# Substitutions in a minibinder against a Listeria heptaprenyl diphosphate synthase subunit

The site posed a mixed chemical problem: nonpolar helical surface lay beside charged loops, so a binder had to cover hydrophobic side chains while accommodating the polar groups around them. The target was heptaprenyl diphosphate synthase component II from Listeria, possibly only one domain of it. All structures were computed, and every verdict on binding is a prediction from the modelled interface, not a measurement.

Target sequence: MKFNFLYPSIQKDIDEVENELKLAVSDADAETISEAALHLLTAGGKRIRPMFVCLTARLGEKYEPVLSRSAATSIELIHMASIVHDDVVDDASLRRGRPTIKSMWGNHIAMYTGDFLFAKSLEYMTRVKN

Starting binder, 67 residues: MSKEKAKKYLKIAKKVVKKLKEQGFDDDDDESIDELAERFYNVLKEYVDDDEDDHIELLLGMMIVLA

Here is the predicted structure of the unmutated complex.
Amino acid sequence: MKFNFLYPSIQKDIDEVENELKLAVSDADAETISEAALHLLTAGGKRIRPMFVCLTARLGEKYEPVLSRSAATSIELIHMASIVHDDVVDDASLRRGRPTIKSMWGNHIAMYTGDFLFAKSLEYMTRVKN
Amino acid sequence: MSKEKAKKYLKIAKKVVKKLKEQGFDDDDDESIDELAERFYNVLKEYVDDDEDDHIELLLGMMIVLA
């Protein structure tokens, strides 16, 4: 399959992952945790890891969109969780010119937010398992 | 999935990411997402055929490496 035929579908896949990420981060029991997670999500990003997952998923003979979207969402949530926890460990107040979650809400909220993102990633991972 | 398949596709996933890094892959802003997507596609095709039945196993391997 040629790349130029495949890539428009990848762009659509990434848009769907972005929507799924918005839903996932809004689902915390504590509004402050969802607010903190949304702060990181709205910083944007290239979504490189979801893009790799979606491309890999489409190379097989049978494409499964729910499996692919869930895998891509899960990996980005893990990536986000690691960012939050690393910024706490590194005592970082800024990341790429934006305030970190730790600098805005403190270490306790930042750690809970990272834990929440990781837990959501596991939730999405269960949708990948057949 | 067998432990042997998991190890095989984890090794393939590691090789793909390693080759991308040798070509200058970076999380930073220097490369557009479409350029990176095409480089990833080309590297991935070096290690897998279009008729690969184990693409789910490769997907799981990629998730582990990218995490």
């Amino acid at each position: 399959m040629k790349f130029n035929f495949l890539y428009p579908s990848i762009q659509k896949d990434i848009d769907e992952v972005e929507n799924e990420l918005k839903l996932a981060v809004s689902d915390a029991d504590a509004e402050t945790i969802s607010e903190a997670a949304l702060h990181l999500l709205t910083a944007g990003g290239k979504r490189i890891r979801p893009m790799f997952v979606c491309l890999t998923a489409r190379l097989g003979e049978k494409y499964e969109p729910v499996l692919s979207r869930s895998a891509a969402t899960s990996i980005e949530l893990i990536h986000m969780a690691s960012i939050v926890h690393d910024d706490v460990v590194d005592d970082a107040s800024l990341r790429r010119g934006r305030p970190t979650i730790k600098s805005m809400w403190g270490n306790h909220i930042a750690m809970y937010t990272g834990d929440f993102l990781f837990a959501k990633s596991l939730e999405y991972m269960t949708r990948v398992k057949n | 999935m067998s432990k042997e398949k998991a190890k095989k596709y984890l090794k393939i996933a590691k090789k793909v990411v390693k080759k991308l890094k040798e070509q200058g892959f970076d999380d930073d802003d220097d490369e557009s997402i479409d350029e990176l997507a095409e480089r990833f596609y080309n590297v991935l095709k070096e290690y897998v055929d279009d008729d690969e039945d184990d693409h789910i196993e490769l997907l799981l391997g990629m998730m582990i490496v990218l995490a």

In the starting model, the binder's second helix lay against target Phe3, Ile48, Met51, Phe52 and Leu55, and its third helix reached target Thr56, Ala71 and Met125. An acidic binder loop ahead of the second helix faced target Lys46, Arg49 and Arg96. Each candidate was made from the best design so far, called the parent sequence, and compared with it.

## D29Q

D29Q left predicted binding essentially unchanged. In the acidic loop, binder Asp29 had only grazed target Lys46, whereas Gln29 hydrogen-bonded to it through the binder's backbone. That bond needs no particular side chain and brought no evident gain, so the parent sequence was kept.

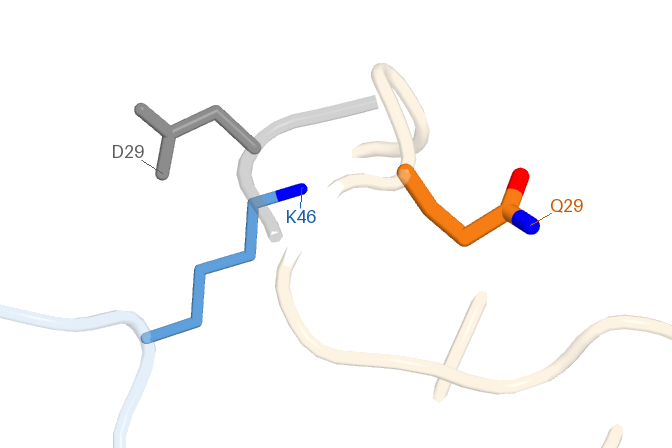
D29Q beside target Lys46, with the old binder overlaid on the new pose, the old side chain in gray, the new one in orange and target residues in blue. These views use one predicted model apiece and draw its polar contacts as dashes; the description keeps to bonds found in a majority of the models.

## A67L

The A67L candidate ranked worse and was dropped. The binder's terminal alanine had lightly brushed target Ile75 and Ile78. Leucine instead packed against target Phe52 and made a backbone hydrogen bond to target Arg49, but the binder adopted a different pose. These contacts therefore belonged to a rearranged interface and were not simple additions.

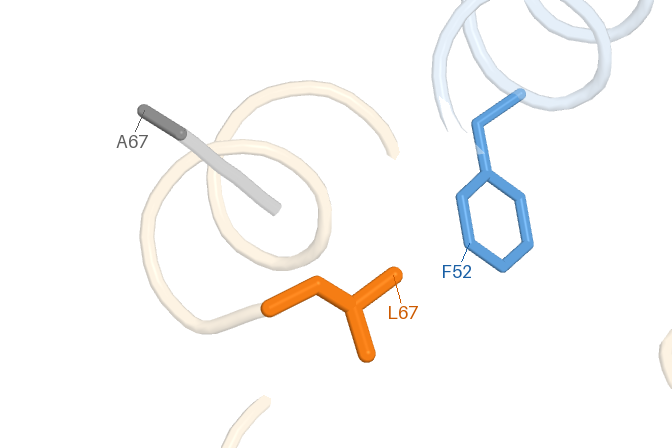
A67L with target Phe52, the old binder overlaid on the new pose.

## F40Y + H55F

With F40Y + H55F, predicted binding improved. In the second helix, binder Tyr40 kept the phenylalanine's packing against target Phe52 and Leu55 and added a hydrogen bond to target Thr56. In the third helix, binder Phe55 gave up the histidine's bond to the backbone of target Lys62, stayed against target Gly60 and reached target Ala57.

Either a satisfied hydroxyl or a more hydrophobic ring could have helped, and this candidate could not separate them. Both were carried forward.

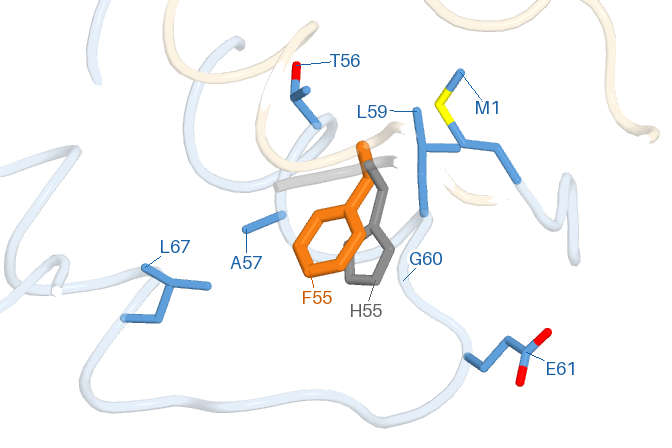
H55F among target residues including Thr56, Ala57, Leu59, Gly60 and Glu61.

## A37F + L58I

A37F + L58I ranked far worse and was discarded. In the parent sequence, binder Ala37 sat in the second helix just within reach of target Tyr7, Met51 and Leu55, while binder Leu58 in the third packed against target Thr56. The candidate gave no reliable pose. Crowding by the new ring and a poor fit of the β-branched isoleucine were both plausible, but neither was isolated.

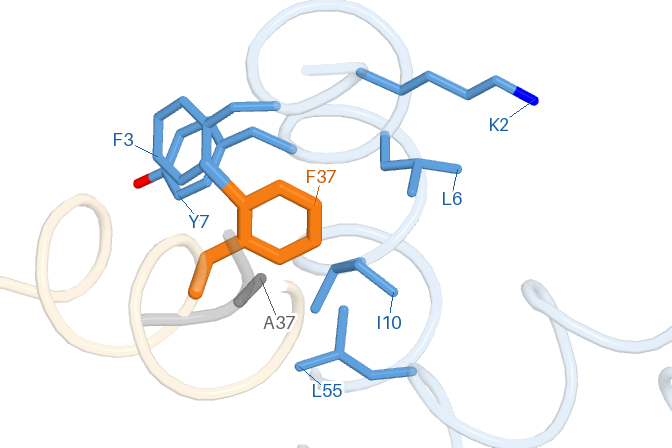
A37F with target residues including Phe3, Tyr7, Ile10 and Leu55.

## D53R

D53R reduced predicted binding. Binder Asp53, in the loop before the third helix, had lain close to the like charge of target Glu61. Reversing the charge might seem attractive, but arginine formed no salt bridge there and only skimmed target Leu59. Binder Phe55 also lost target Ala57, which may have offset any electrostatic relief. Aspartate was retained.

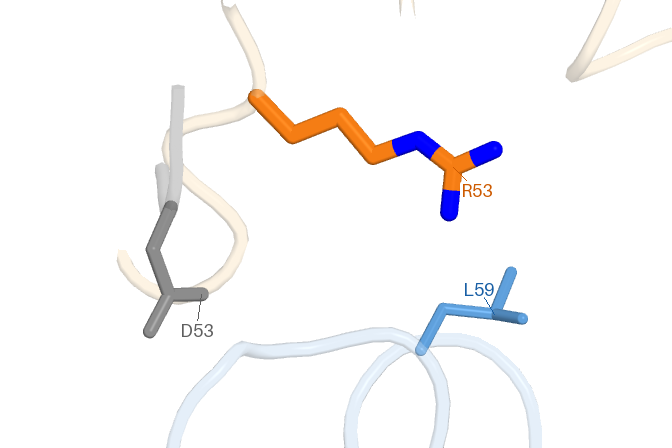
D53R near target Leu59, the old binder overlaid on the new pose.

## Q23E

Q23E ranked better and became the parent sequence. Neither glutamine nor glutamate at this position in the binder's first helix touched the target consistently. Elsewhere, binder Asp27 gained a salt bridge to target Arg96, binder Tyr40 reached target Met51, and binder Asp53 no longer sat by target Glu61, although binder Leu36 lost target Met51 and Phe52. Any benefit was presumably indirect, perhaps from extra negative charge near the loop facing the target's basic residues.

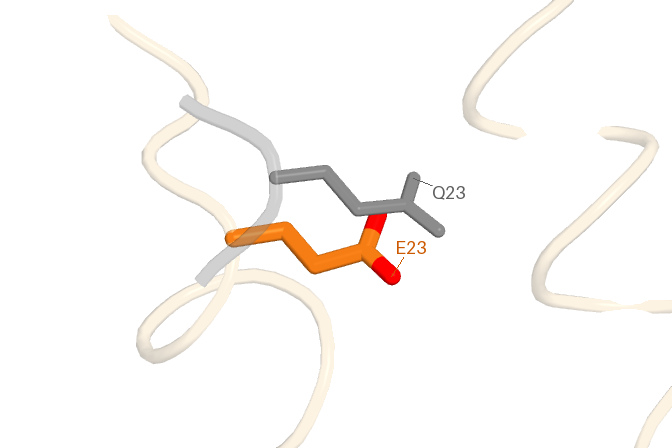
Q23E, with no target residue close enough to be drawn.

## Y40F

Predicted binding fell sharply with Y40F. The restored phenylalanine still packed against target Phe52 and Leu55, but lost target Met51 and the hydrogen bond to target Thr56. Because only a hydroxyl had been removed, the result suggested that this group helped anchor the ring in this parent sequence. Tyrosine stayed.

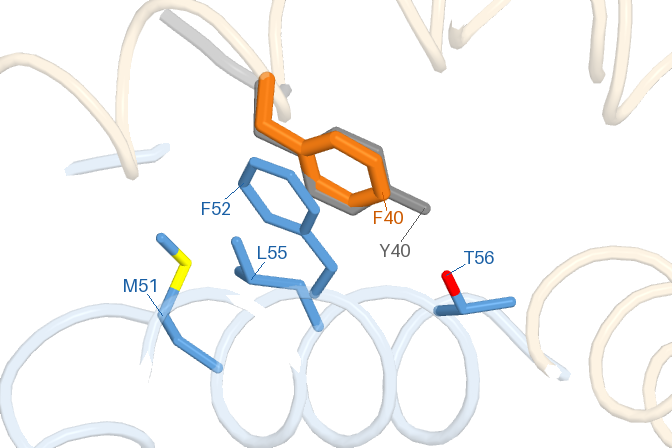
Y40F with target Met51, Phe52, Leu55 and Thr56.

## Y40M

Y40M likewise ranked far worse. Binder Met40 covered target Met51, Phe52 and Leu55 as tyrosine had, and even reached target Ile48, but made no hydrogen bond to target Thr56. Both replacements supplied hydrophobic packing without that bond, so packing alone appeared insufficient here. The substitution was rejected.

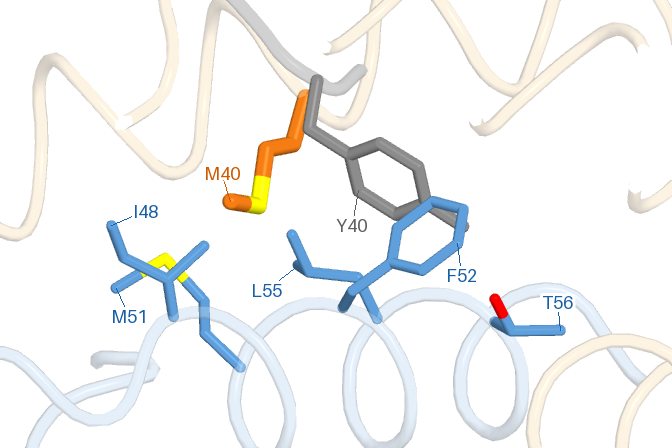
Y40M with target Ile48, Met51, Phe52, Leu55 and Thr56.

## M63E

M63E greatly reduced predicted binding and was not kept. Binder Met63, in the third helix, had nestled against target Ala71 and Met125. Glutamate lost both and made only marginal contact with target Ile75. A carboxylate is costly to strip of water, and this nonpolar patch probably offered nothing in return.

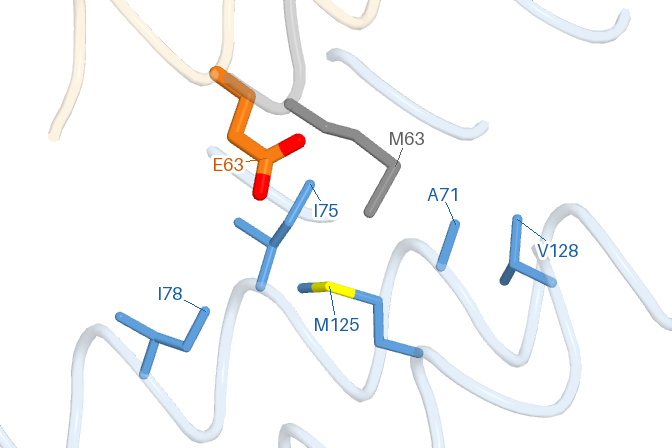
M63E with target Ala71, Ile75, Ile78, Met125 and Val128.

## L36I

Conservative as it was, L36I ranked far worse. Binder Leu36, in the second helix, had packed against target Ile48, and isoleucine added target Met51 and Phe52. However, binder Tyr40 lost target Met51, binder Tyr41 lost target Leu55, and the salt bridge from binder Asp27 to target Arg96 disappeared. Branching close to the helix backbone may have unsettled the neighbouring contacts. Leucine remained.

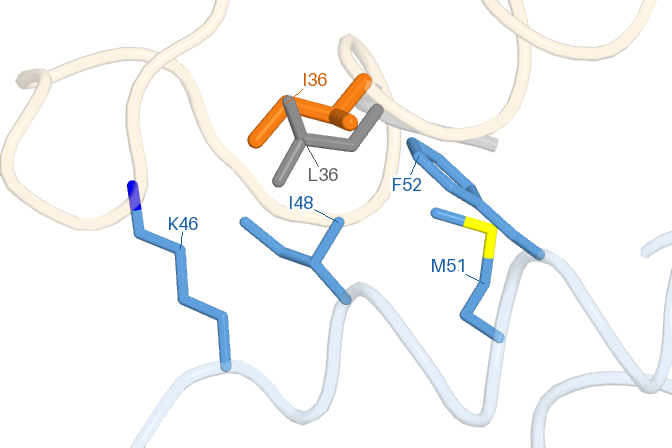
L36I with target Lys46, Ile48, Met51 and Phe52.

## F25L

Predicted binding was reduced by F25L, which was set aside. Both side chains at this binder loop position packed against target Phe52. With leucine, binder Leu36 moved onto target Met51 and Phe52, while binder Tyr40 lost target Met51. The contacts gave no clear explanation, though a broad aromatic ring may have suited target Phe52 better.

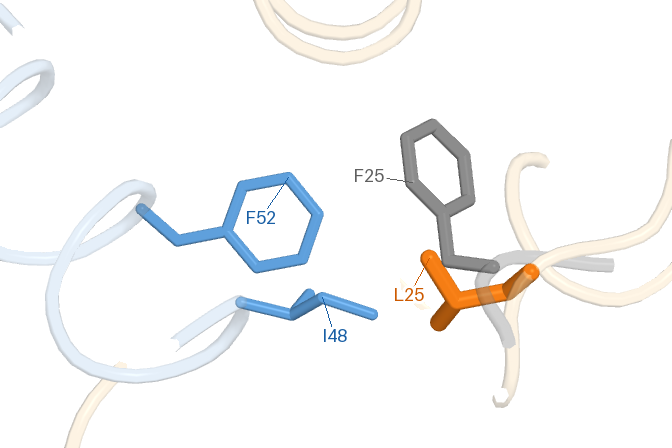
F25L with target Ile48 and Phe52.

## D28M + E31Q

The D28M + E31Q candidate ranked worse and went no further. Binder Asp28 had only just reached target Arg96, and methionine instead grazed target Lys46. Binder Glu31 had made a backbone hydrogen bond to target Lys46, whereas glutamine held no stable contact. Binder Asp27 also lost its salt bridge to target Arg96. Removing negative charge opposite a basic patch was a plausible cause, but the two effects were inseparable.

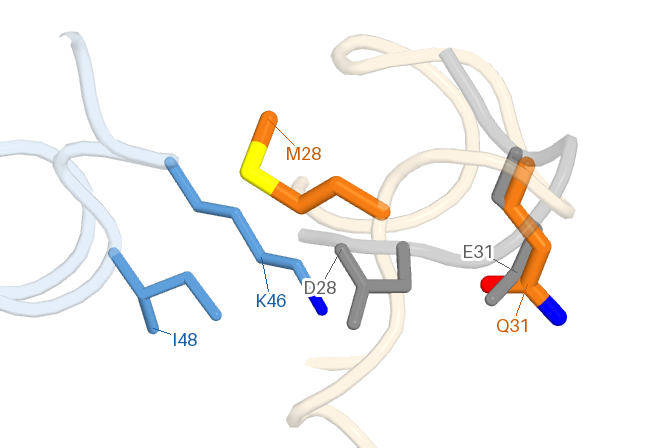
D28M + E31Q with target Lys46 and Ile48, the old binder overlaid on the new pose.

## L59P

L59P caused a large drop in predicted binding. Binder Leu59 had packed against target Val53 and Thr56; proline kept Thr56 but traded Val53 for Ala57. Proline has a shorter reach and no backbone amide hydrogen, so it probably weakened the binder's third helix as well as its packing. The parent sequence stood.

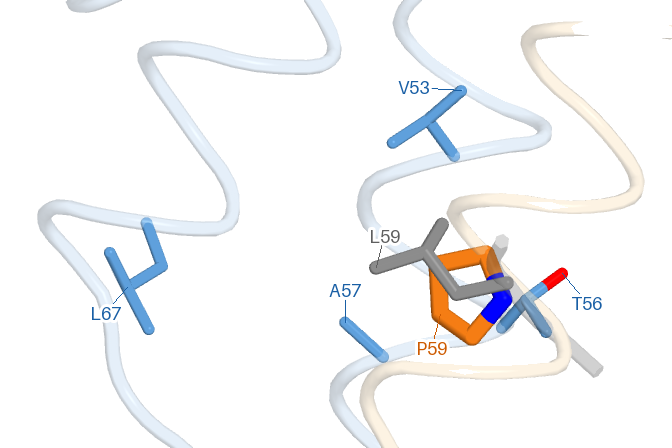
L59P with target Val53, Thr56, Ala57 and Leu67.

## L58Q

L58Q ranked far worse and was abandoned. Binder Leu58 had rested against target Thr56, but with glutamine the complex could not be placed with confidence. A polar amide may have been a poor substitute for nonpolar packing, within the binder or against the target. Unlike the paired L58I, this substitution showed that position 58 was sensitive on its own.

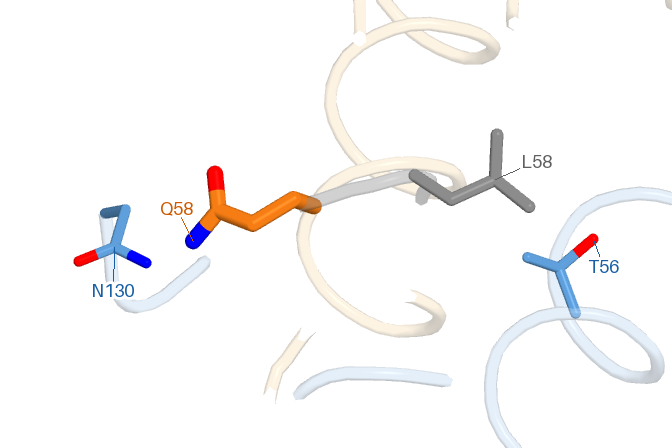
L58Q with target Thr56 and Asn130, the variant overlaid on the earlier design's pose.

## D29T

D29T improved predicted binding and was carried forward. In this parent sequence, binder Asp29 made a backbone hydrogen bond to target Lys46, while threonine scarcely touched it. Nearby, binder Asp27 gained hydrogen bonds to the backbone of target Arg47 and Ile48, despite approaching the like charge of target Glu76.

Threonine may have favored a loop shape that seated Asp27 better. Loss of charge alone seemed an unlikely explanation, since glutamine had made no difference in the starting design.

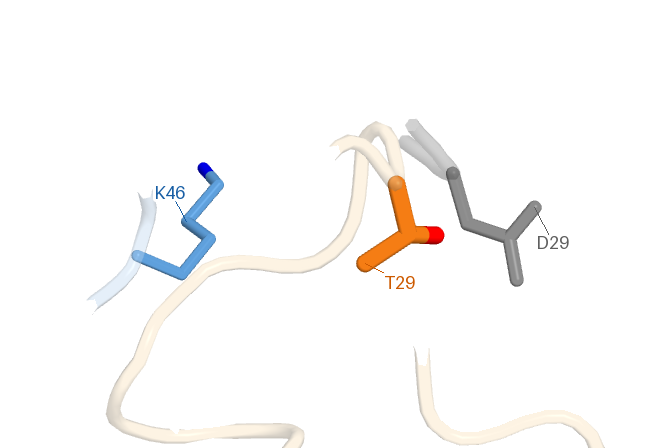
D29T beside target Lys46.

## K45E

K45E ranked about the same as the parent sequence, which was kept. Binder Lys45, in the second helix, had no lasting target contact. Glutamate packed against target Met1 and hydrogen-bonded to its backbone, while binder Ala37 and Tyr40 lost target Met51. Contact with a probably mobile chain end may have been worth little, or been cancelled by those losses.

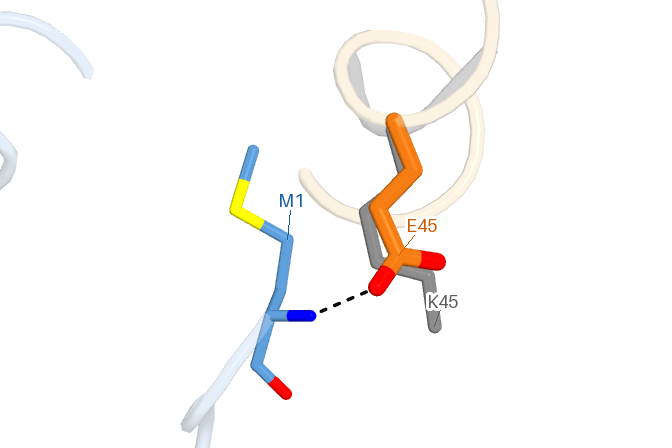
K45E beside target Met1.

## I56D

Predicted binding improved with I56D, and the candidate became the parent sequence. Binder Ile56, early in the third helix, had no persistent contact with the target. Aspartate packed against target Gly60 and Lys62 and hydrogen-bonded to the backbone of target Glu61 and Lys62. Exposed loop amides are good partners for a short carboxylate, which probably outweighed binder Phe55 losing target Gly60.

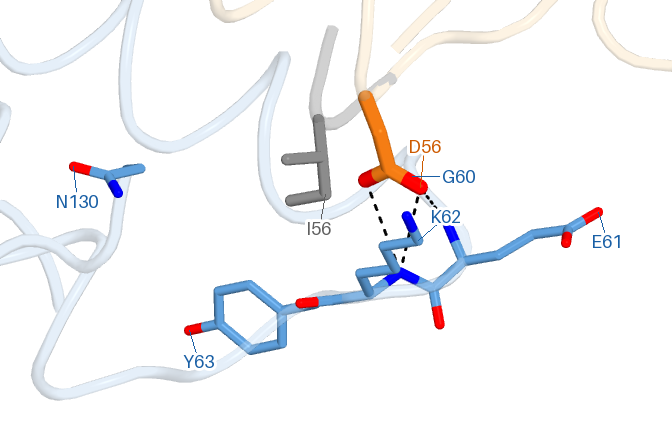
I56D with target Gly60, Glu61, Lys62, Tyr63 and Asn130.

## D27Y + A37L

D27Y + A37L ranked far worse and was not adopted. Binder Asp27 had hydrogen-bonded to the backbone of target Lys46, Arg47 and Ile48 and formed a salt bridge with target Arg49. Tyrosine lost this network, merely brushing target Ile48 and Arg96. Binder Ala37 had packed against target Phe3 and Met51; leucine kept Met51 and exchanged Phe3 for target Tyr7, Ile10 and Leu55. The lost polar network was a plausible cause, but crowding at position 37 could not be excluded.

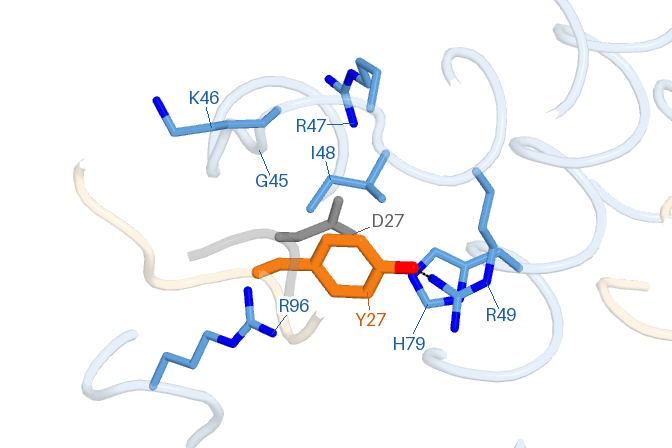
D27Y with target residues including Lys46, Arg47, Ile48, Arg49 and Arg96.

## The resulting design

The best design carried Q23E + D29T + F40Y + H55F + I56D. It ranked far better than the start, and its interface was predicted with confidence.

Final sequence: MSKEKAKKYLKIAKKVVKKLKEEGFDDDTDESIDELAERYYNVLKEYVDDDEDDFDELLLGMMIVLA

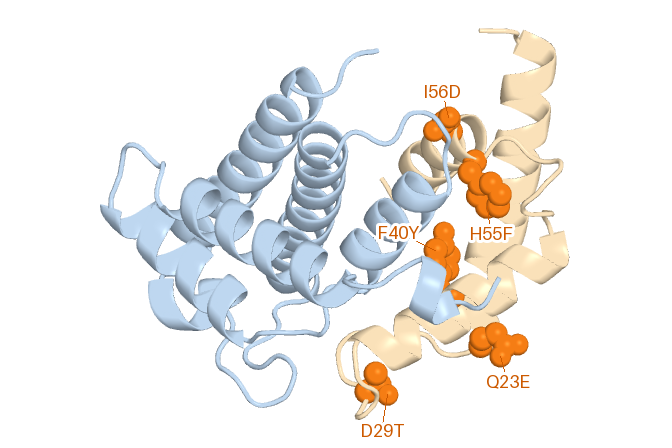
The whole final complex, with the target in pale blue, the binder in pale orange and side chains that differ from the start as orange spheres.

## What this target wants from a binder

The predictions favored a hydrophobic centre with precisely placed polar groups. At binder position 40, they preferred a tyrosine that covered target Met51, Phe52 and Leu55 while hydrogen-bonding to Thr56. Around it, they favored an aromatic binder Phe25 against target Phe52, leucine at binder position 36, binder Leu58 and Leu59 against target Thr56, and a nonpolar binder Met63 against target Ala71, Ile75 and Met125.

At the edges, the better-ranked models paired short carboxylates with the target's backbone: binder Asp56 at target Glu61 and Lys62, and binder Asp27 at target Arg47 and Ile48, with a salt bridge to Arg49. Binder Glu23 and Thr29 appeared to help indirectly.

The predictions argued against losing the hydroxyl at binder position 40, placing polar side chains at 58 or 63, and using proline at 59, isoleucine at 36, arginine at 53 or leucine at 67. Enlarging binder Ala37 and removing the acids at 27, 28 and 31 also fared poorly, though only in paired substitutions. Extra contacts alone did not signal improvement, especially when established ones were lost.